The starting design is a nanobody that lies against its target, a bacterial polymerase nucleotidyl transferase domain-containing protein, mainly through its CDR3 loop.

Target sequence: MDKYKIISILRDNISFIKNKYGISKIGIFGSYSKNTQTDNSDIDLIIKFEKPIGLKYFELIDFLEEKLGKNVDVITEKGLEQIRIKSVSDSIRNEITYV

Starting nanobody: QVQLVESGGGLVQTGGSLRLSCAASGRTSGIERMGWFRQAPGKEREFVSSILLIGGRTFYANSVKGRFTISRDNAKNTVYLQMNSLKAEDTAVYYCAASNFFSLGSTDASKFFYWGQGTQVTVSS

Structure prediction before any mutation:
Amino acid sequence: MDKYKIISILRDNISFIKNKYGISKIGIFGSYSKNTQTDNSDIDLIIKFEKPIGLKYFELIDFLEEKLGKNVDVITEKGLEQIRIKSVSDSIRNEITYV
Amino acid sequence: QVQLVESGGGLVQTGGSLRLSCAASGRTSGIERMGWFRQAPGKEREFVSSILLIGGRTFYANSVKGRFTISRDNAKNTVYLQMNSLKAEDTAVYYCAASNFFSLGSTDASKFFYWGQGTQVTVSS
């Protein structure tokens, strides 16, 4: 599993995810985006939601983990803006590849 | 900024119980998950438990499952760790932590950006 395989899987499912869960953008960052991942690495995703989805986020995470075959960690664009440690938020912004 | 303050640590005999509290204050908007890590001398910090603020779903390390219970008081912005049937290997500094990520099972400490100062738990025989 590498960056390009993850992007391919997300692209194949993007219309479904947008329609069912109301997202406008999805991207990857972290070790998979930098090609520094190990077999134990979780996939880091950034998601912009059109509107709050409440408990449906459990369904979205389960769907993504099933399709990707790995654990995922999700941050929203709003969540990224609210990180108080500037070096952390800057690092994430520099790593993002949107699908 | 976000401040996390732990309390409730102390000395207890094997088989005993303690309840840890973590009060969150400051700009807490955007926090999606709170939890507990612990670190014994000479060991790496390890995940203990977490709770998702939306929905209240809880997660536990296998070593504490069935003995520890994490819970939350939304009105007081406080997370609790009830620790029962304590063992010598539970001796550690316990840290409250918070994250802007939401996920179902991540135990990765690098995803927690806000940390308390820690509270010592010592379990003696």
């Amino acid at each position: 599993m590498d960056k390009y395989k993850i992007i391919s899987i997300l692209r194949d499912n993007i219309s479904f995810i947008k329609n069912k869960y109301g997202i406008s953008k999805i991207g990857i960052f972290g070790s998979y985006s930098k090609n520094t991942q190990t077999d134990n690495s979780d996939i880091d995703l950034i998601i912009k939601f059109e509107k709050p989805i409440g408990l449906k986020y459990f369904e979205l995470i389960d769907f993504l983990e099933e399709k990707l075959g790995k654990n995922v960690d999700v941050i929203t664009e709003k969540g990224l803006e609210q990180i108080r440690i500037k070096s952390v938020s800057d690092s994430i912004r520099n790593e993002i590849t949107y699908v | 900024q976000v401040q996390l303050v732990e309390s409730g640590g102390g000395l207890v005999q094997t088989g005993g119980s303690l309840r840890l509290s973590c009060a969150a204050s400051g700009r807490t908007s955007g926090i999606e998950r709170m939890g507990w890590f612990r670190q014994a001398p000479g060991k790496e910090r390890e995940f203990v438990s977490s709770i998702l603020l939306i929905g209240g779903r809880t997660f536990y390390a296998n070593s504490v499952k069935g003995r520890f219970t994490i819970s939350r008081d939304n009105a007081k912005n406080t997370v609790y760790l009830q620790m029962n049937s304590l063992k010598a290997e539970d001796t550690a500094v316990y840290y409250c932590a918070a994250s802007n990520f939401f996920s179902l099972g991540s135990t990765d400490a690098s995803k927690f950006f806000y940390w308390g100062q820690g509270t010592q738990v010592t379990v003696s025989s």

Residues are numbered sequentially along each chain, not by an antibody scheme. In CDR3, Phe101 and Phe102 sit along the target strand that runs from Asp73 to Ile75, Lys111 forms salt bridges with the target's Asp44 and Asp73, and Phe113 and Tyr114 meet the target loop around Ile83 and Arg84. CDR1 reaches that same loop, while CDR2 rests on the target's helical Phe58.

All structures and outcomes here are computed, and none comes from a lab experiment. Each variant is built on and compared with the best design so far, called the template.

What does L52N do? Leu52, in CDR2, lies against the target's Phe58.

Prediction: Computed binding goes up sharply, and this variant becomes the template. Asn52 still touches Phe58, while the binder's Ile54 loses contact with the target's Gly54. The contacts do not explain so large a gain, though a small polar side chain may suit the loop better than leucine.

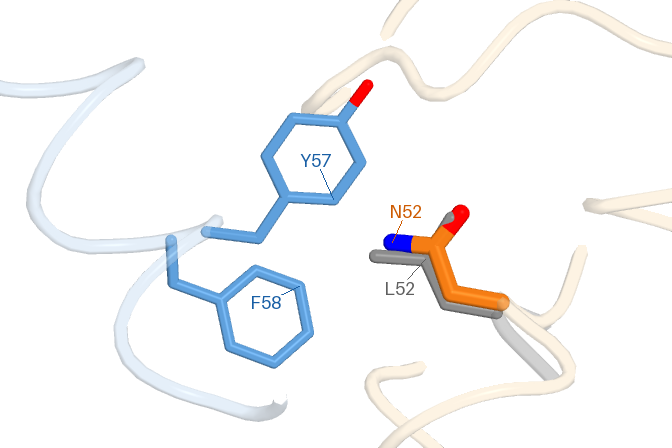
L52N near the target's Tyr57 and Phe58, with the old side chain in gray, the new one in orange and target residues in blue. In every panel, a dashed line is a polar contact in that particular model; only those that persist from model to model count as bonds in the text.

How does R27E + N52I fare? Arg27, in CDR1, rests against the target's Arg84 despite their like charges and hydrogen bonds to it through its backbone. Asn52 touches the target's Phe58.

Prediction: Computed binding goes down. Ile52 keeps the Phe58 contact, but Glu27 only grazes Arg84, and the binder's Ser29 loses a hydrogen bond to that arginine. An opposite charge looks attractive on paper, yet no salt bridge forms. Either mutation could be responsible.

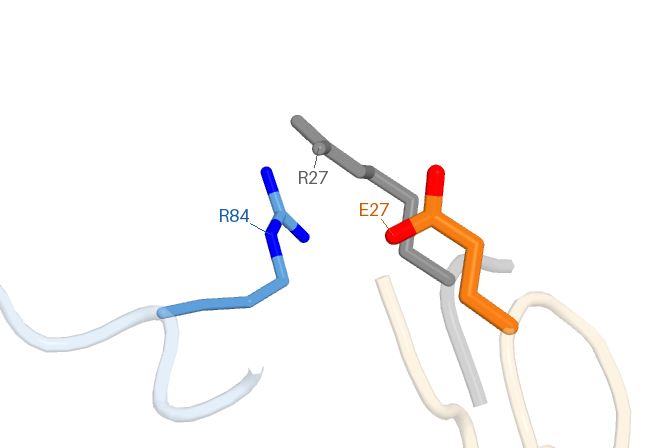
R27E beside the target's Arg84.

What about N100Q + S106T, both in CDR3? Asn100 hydrogen bonds to the backbone of the target's Gly79 and touches its Ile83. Ser106 only brushes the target's Asp42 and Asp73.

Prediction: The pair sends computed binding far down. Gln100 contacts the target's Ile75, Gly79 and Ile83 and bonds to the backbone of Gln82 instead, while Thr106 meets Asp73. The binder's Arg27, Ser29 and Tyr114 lose hydrogen bonds to the target's Arg84. The longer amide may disturb the fit around that loop, though its effect is not isolated.

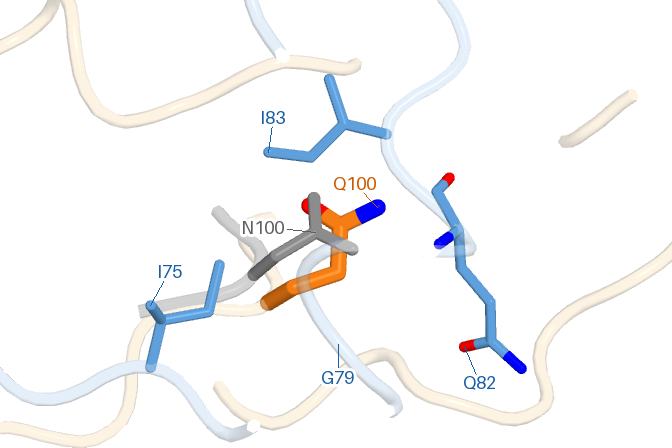
N100Q among the target's Ile75, Gly79, Gln82 and Ile83.

What happens with F113S? Phe113, late in CDR3, lies on the target's Ile83 and Val88.

Prediction: Computed binding goes down steeply. Ser113 makes no lasting contact, and the neighboring Tyr114 lets go of the target's Ile85 while gaining a bond to the backbone of its Gln82. Serine is probably too small and polar to cover this hydrophobic patch.

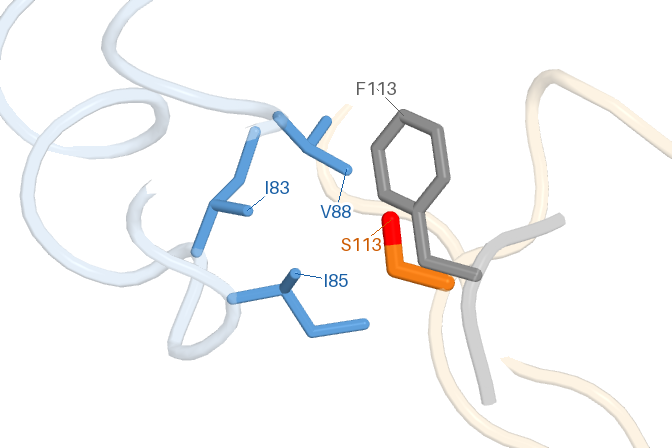
F113S with the target's Ile83, Ile85 and Val88.

Where does G30D + R57Y lead? The backbone of Gly30, in CDR1, hydrogen bonds to the target's Gln82, and Arg57, in CDR2, leans on the target's Phe58.

Prediction: Down goes computed binding, by a wide margin. Asp30 bonds to Gln82 and the binder's new Tyr57 still meets Phe58, but Arg27 and Ser29 lose hydrogen bonds to the target's Arg84. A side chain at position 30 may shift CDR1, although the tyrosine could also contribute.

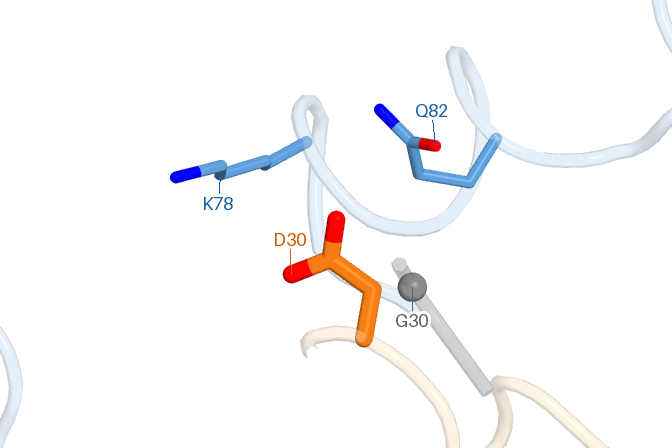
G30D near the target's Lys78 and Gln82.

What is the effect of N100F? The template's Asn100 bonds to the backbone of the target's Gly79 and rests against its Ile83.

Prediction: Computed binding goes a long way down. Phe100 touches the target's Gln82 and Ile83, but its ring cannot replace the hydrogen bond to Gly79. CDR1 also loses bonds to the target's Arg84, suggesting that extra bulk here unsettles the neighboring contacts.

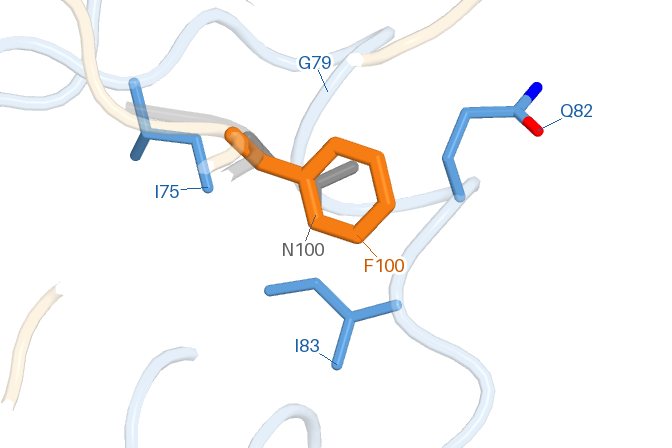
N100F among the target's Ile75, Gly79, Gln82 and Ile83.

How about F102Y? In the template, Phe102 of CDR3 sits against the target's helical Tyr57, Phe58 and Ile61, and its backbone pairs with that of the target's Val74.

Prediction: The added hydroxyl takes computed binding down. Tyr102 keeps the backbone bond and the Tyr57 contact but loses Phe58 and Ile61. A polar tip probably fits poorly in this largely nonpolar spot.

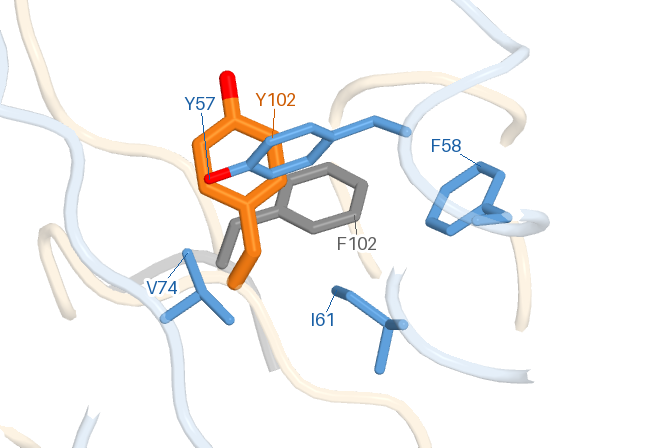
F102Y with the target's Tyr57, Phe58, Ile61 and Val74.

What comes of G105R + S106L in CDR3? Gly105 has no consistent partner, and Ser106 only skims the target's Asp42 and Asp73.

Prediction: Computed binding goes up, and both mutations join the template. Arg105 forms a salt bridge with the target's Glu65 and a hydrogen bond with its Asn71, while Leu106 settles against Asp73. A positive charge plausibly suits this acidic surface, but the two contributions cannot be separated.

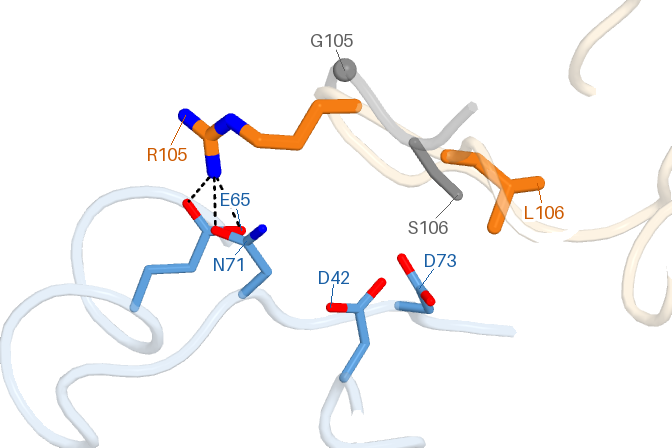
G105R + S106L with the target's Asp42, Glu65, Asn71 and Asp73.

What does N100F do on this template? Asn100 still bonds to the backbone of the target's Gly79 and touches its Ile83.

Prediction: Again computed binding goes far down. Phe100 meets the target's Gln82 and Ile83 without the Gly79 bond, and the binder's Arg27 and Ser29 lose their hydrogen bonds to the target's Arg84. The same result on a different template points to a local problem.

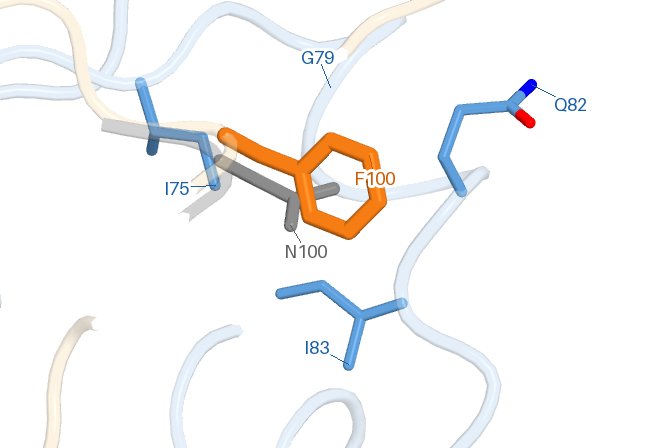
N100F beside the target's Ile75, Gly79, Gln82 and Ile83.

How does N52K + N100Y turn out? Asn52 contacts the target's Phe58, and Asn100 engages its Gly79 and Ile83.

Prediction: Computed binding goes down heavily. The variant has no reliable modelled placement on the target, so its contacts cannot be read. Trouble with a ring at position 100 would match the phenylalanine results, but Lys52 may share the blame.

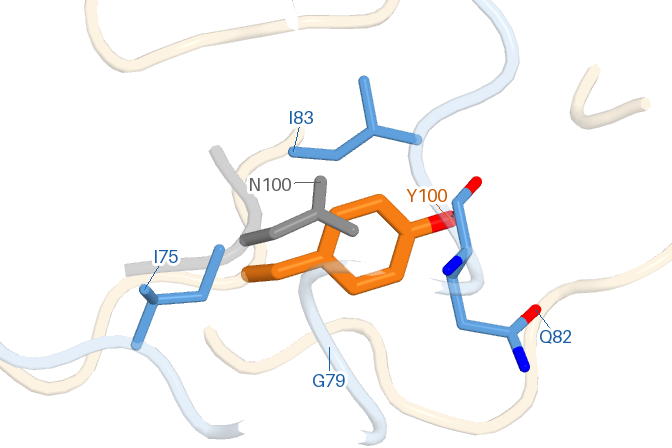
N100Y with the target's Ile75, Gly79, Gln82 and Ile83.

What follows from F101Y + L104K in CDR3? Phe101 lies on the target's Phe29, Asp73, Val74 and Ile75, and Leu104 on its Phe58 and Ile61.

Prediction: With this pair computed binding goes up, making it the new template. Tyr101 keeps the ring's contacts and adds a hydrogen bond to the target's Asp44. Lys104 still touches Ile61 and forms salt bridges with the target's Asp62 and Glu65. Each seems to preserve nonpolar contact while reaching a nearby acid, though neither is tested alone.

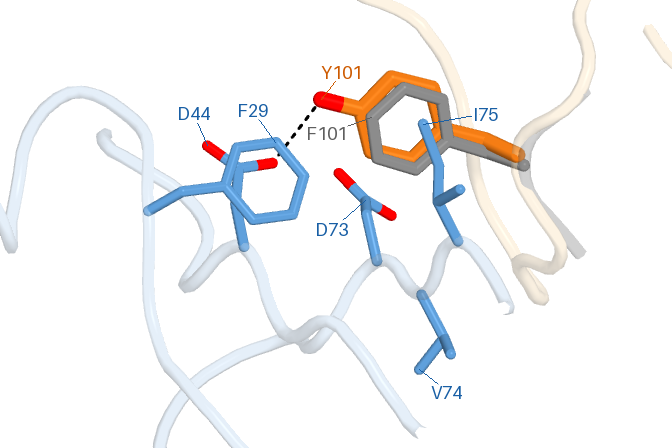
F101Y with the target's Phe29, Asp44, Asp73, Val74 and Ile75.

What about I54F + Y114W? Ile54, in CDR2, makes only glancing contact with the target's Leu55 and Phe58. Tyr114 bonds to the backbone of the target's Arg84 and lies against Arg84 and Ile85.

Prediction: Computed binding goes down. Phe54 reaches the target's Gly54 and Leu55, but Trp114 merely grazes its Gln82, and the binder's Arg27 comes away from Arg84. The losses around that loop may outweigh the new CDR2 contact.

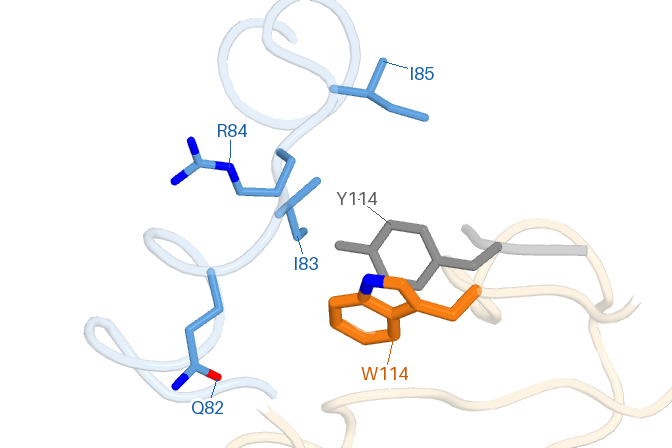
Y114W near the target's Gln82, Ile83, Arg84 and Ile85.

What does N52V bring? Asn52 sits against the target's Phe58.

Prediction: Valine moves computed binding down. Val52 still touches Phe58, while over in CDR3 Tyr101 loses the target's Asp44 and Ile75. Leucine, isoleucine and valine all make the Phe58 contact, so asparagine's advantage may be indirect, perhaps through how the loops sit together.

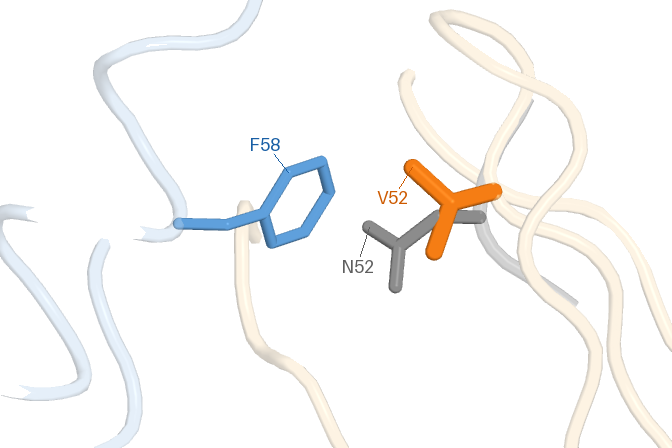
N52V beside the target's Phe58.

How does Y114W fare alone? Tyr114 rests on the target's Arg84 and Ile85, with a hydrogen bond to the Arg84 backbone.

Prediction: Here too computed binding goes down. Trp114 hardly reaches the target's Gln82 and Arg84, and the binder's Arg27 again loses its hold. Tryptophan is therefore enough to cause a drop, probably because its larger ring cannot reproduce the tyrosine's fit and hydrogen bond.

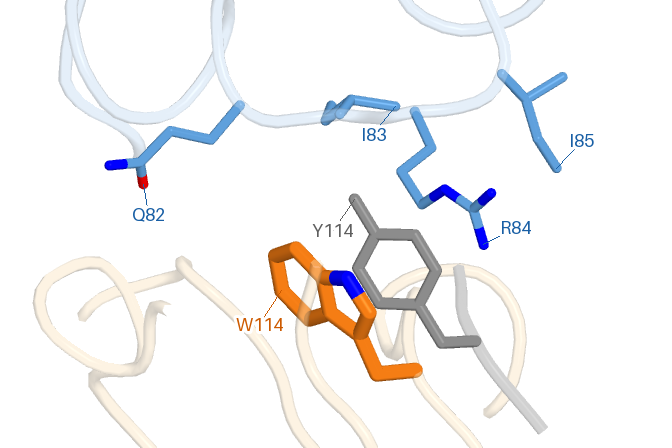
Y114W with the target's Gln82, Ile83, Arg84 and Ile85.

What happens with S29H + F102I? Ser29, in CDR1, bonds to the target's Arg84 through both backbone and side chain. Phe102 touches the target's Tyr57 and Ile61 and pairs with the backbone of its Val74.

Prediction: Computed binding stays about level, and the template is unchanged. His29 keeps only the backbone bond to Arg84. Ile102 retains the Val74 pairing and touches Tyr57 and Phe58. Position 102 may need a nonpolar side chain more than a ring, although the two mutations could be offsetting each other.

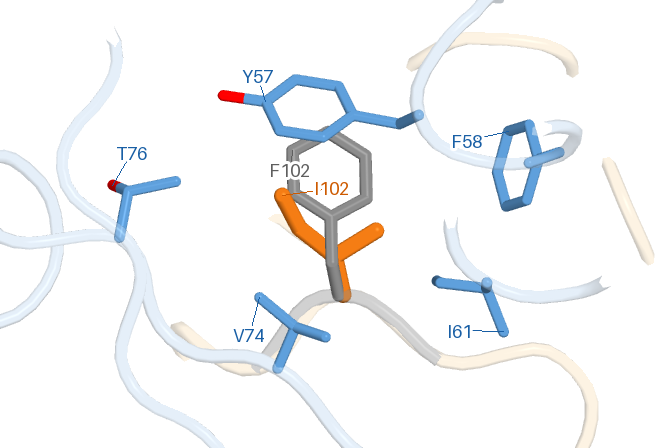
F102I with the target's Tyr57, Phe58, Ile61, Val74 and Thr76.

Where does G30E + Y114F land? Gly30 bonds through its backbone to the target's Gln82, and Tyr114 holds the target's Arg84 and Ile85.

Prediction: Computed binding goes down substantially. Glu30 touches Gln82 without the hydrogen bond, Phe114 has no stable contact, and the binder's Arg27 and Ser29 lose their backbone bonds to Arg84. Both the missing hydroxyl and the added side chain at position 30 are plausible causes.

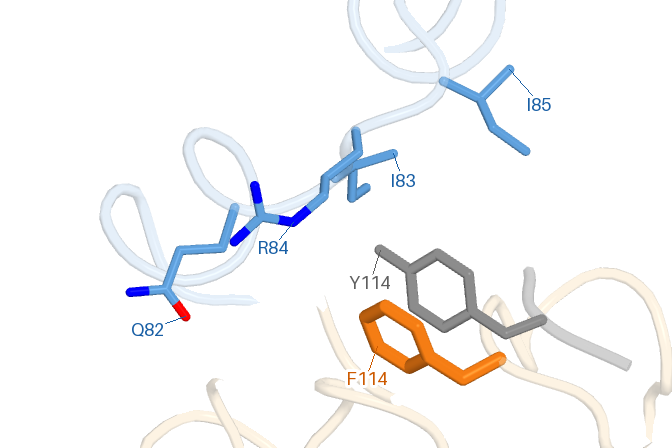
Y114F near the target's Gln82, Ile83, Arg84 and Ile85.

What does R27L do? Arg27 lies alongside the target's Arg84, also positively charged, and bonds to it through its backbone.

Prediction: Removing the charge brings computed binding down. Leu27 finds no lasting partner, the binder's Ser29 loses its bonds to Arg84, and Tyr101 loses its bond to the target's Asp44. Arginines can stack despite their charge, and such contact may help hold CDR1 in place.

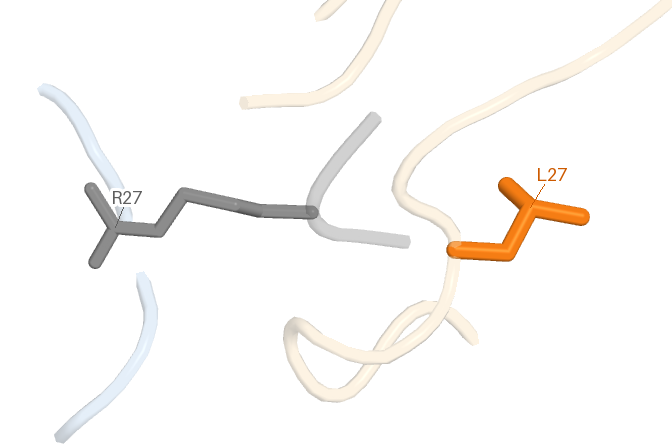
R27L, with the old binder overlaid on the new pose and no target residue near enough to be drawn.

The best design overall carries L52N + F101Y + L104K + G105R + S106L. Its computed binding is far above that of the start, and its interface is predicted with confidence.

Final nanobody: QVQLVESGGGLVQTGGSLRLSCAASGRTSGIERMGWFRQAPGKEREFVSSINLIGGRTFYANSVKGRFTISRDNAKNTVYLQMNSLKAEDTAVYYCAASNYFSKRLTDASKFFYWGQGTQVTVSS

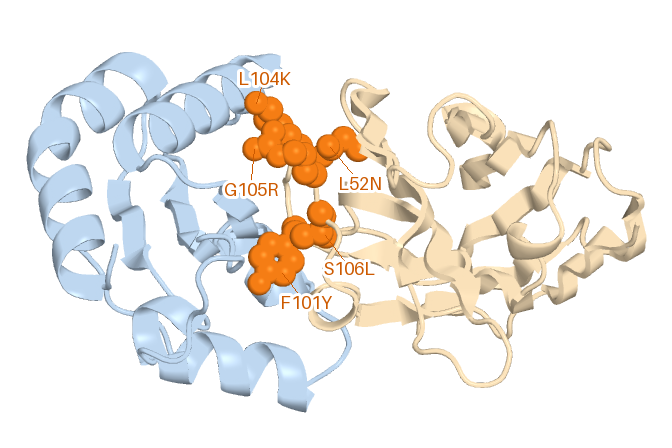
The final complex, with the target in pale blue, the binder in pale orange and side chains that differ from the start as orange spheres.

The predictions favor a binder whose CDR3 covers the target's nonpolar patches and meets the acids around them. That means Tyr101 reaching the target's Asp44, a nonpolar residue at 102 with its backbone paired to the target's Val74, and a large hydrophobic side chain such as Phe113 over the target's Ile75, Ile83 and Val88. The binder's Lys104, Arg105 and Lys111 supply positive charge for the target's Asp62, Glu65, Asp44 and Asp73, with Ser103 and Leu106 also meeting Asp73. In CDR2, asparagine is favored at 52, beside the target's Phe58.

At the target loop from Gly79 to Ile85, the predictions favor keeping the binder's Arg27, Gly30, Asn100 and Tyr114, along with the backbone bond from position 29. They disfavor larger residues at 100, serine at 113, tyrosine at 102, tryptophan at 114 and aliphatic residues at 52. Acids at 27 or 30 also look unpromising, though they appear only in paired mutations. Above all, many variants with lower computed binding lose hydrogen bonds to the target's Arg84, so a new contact is worth judging by what it disturbs there.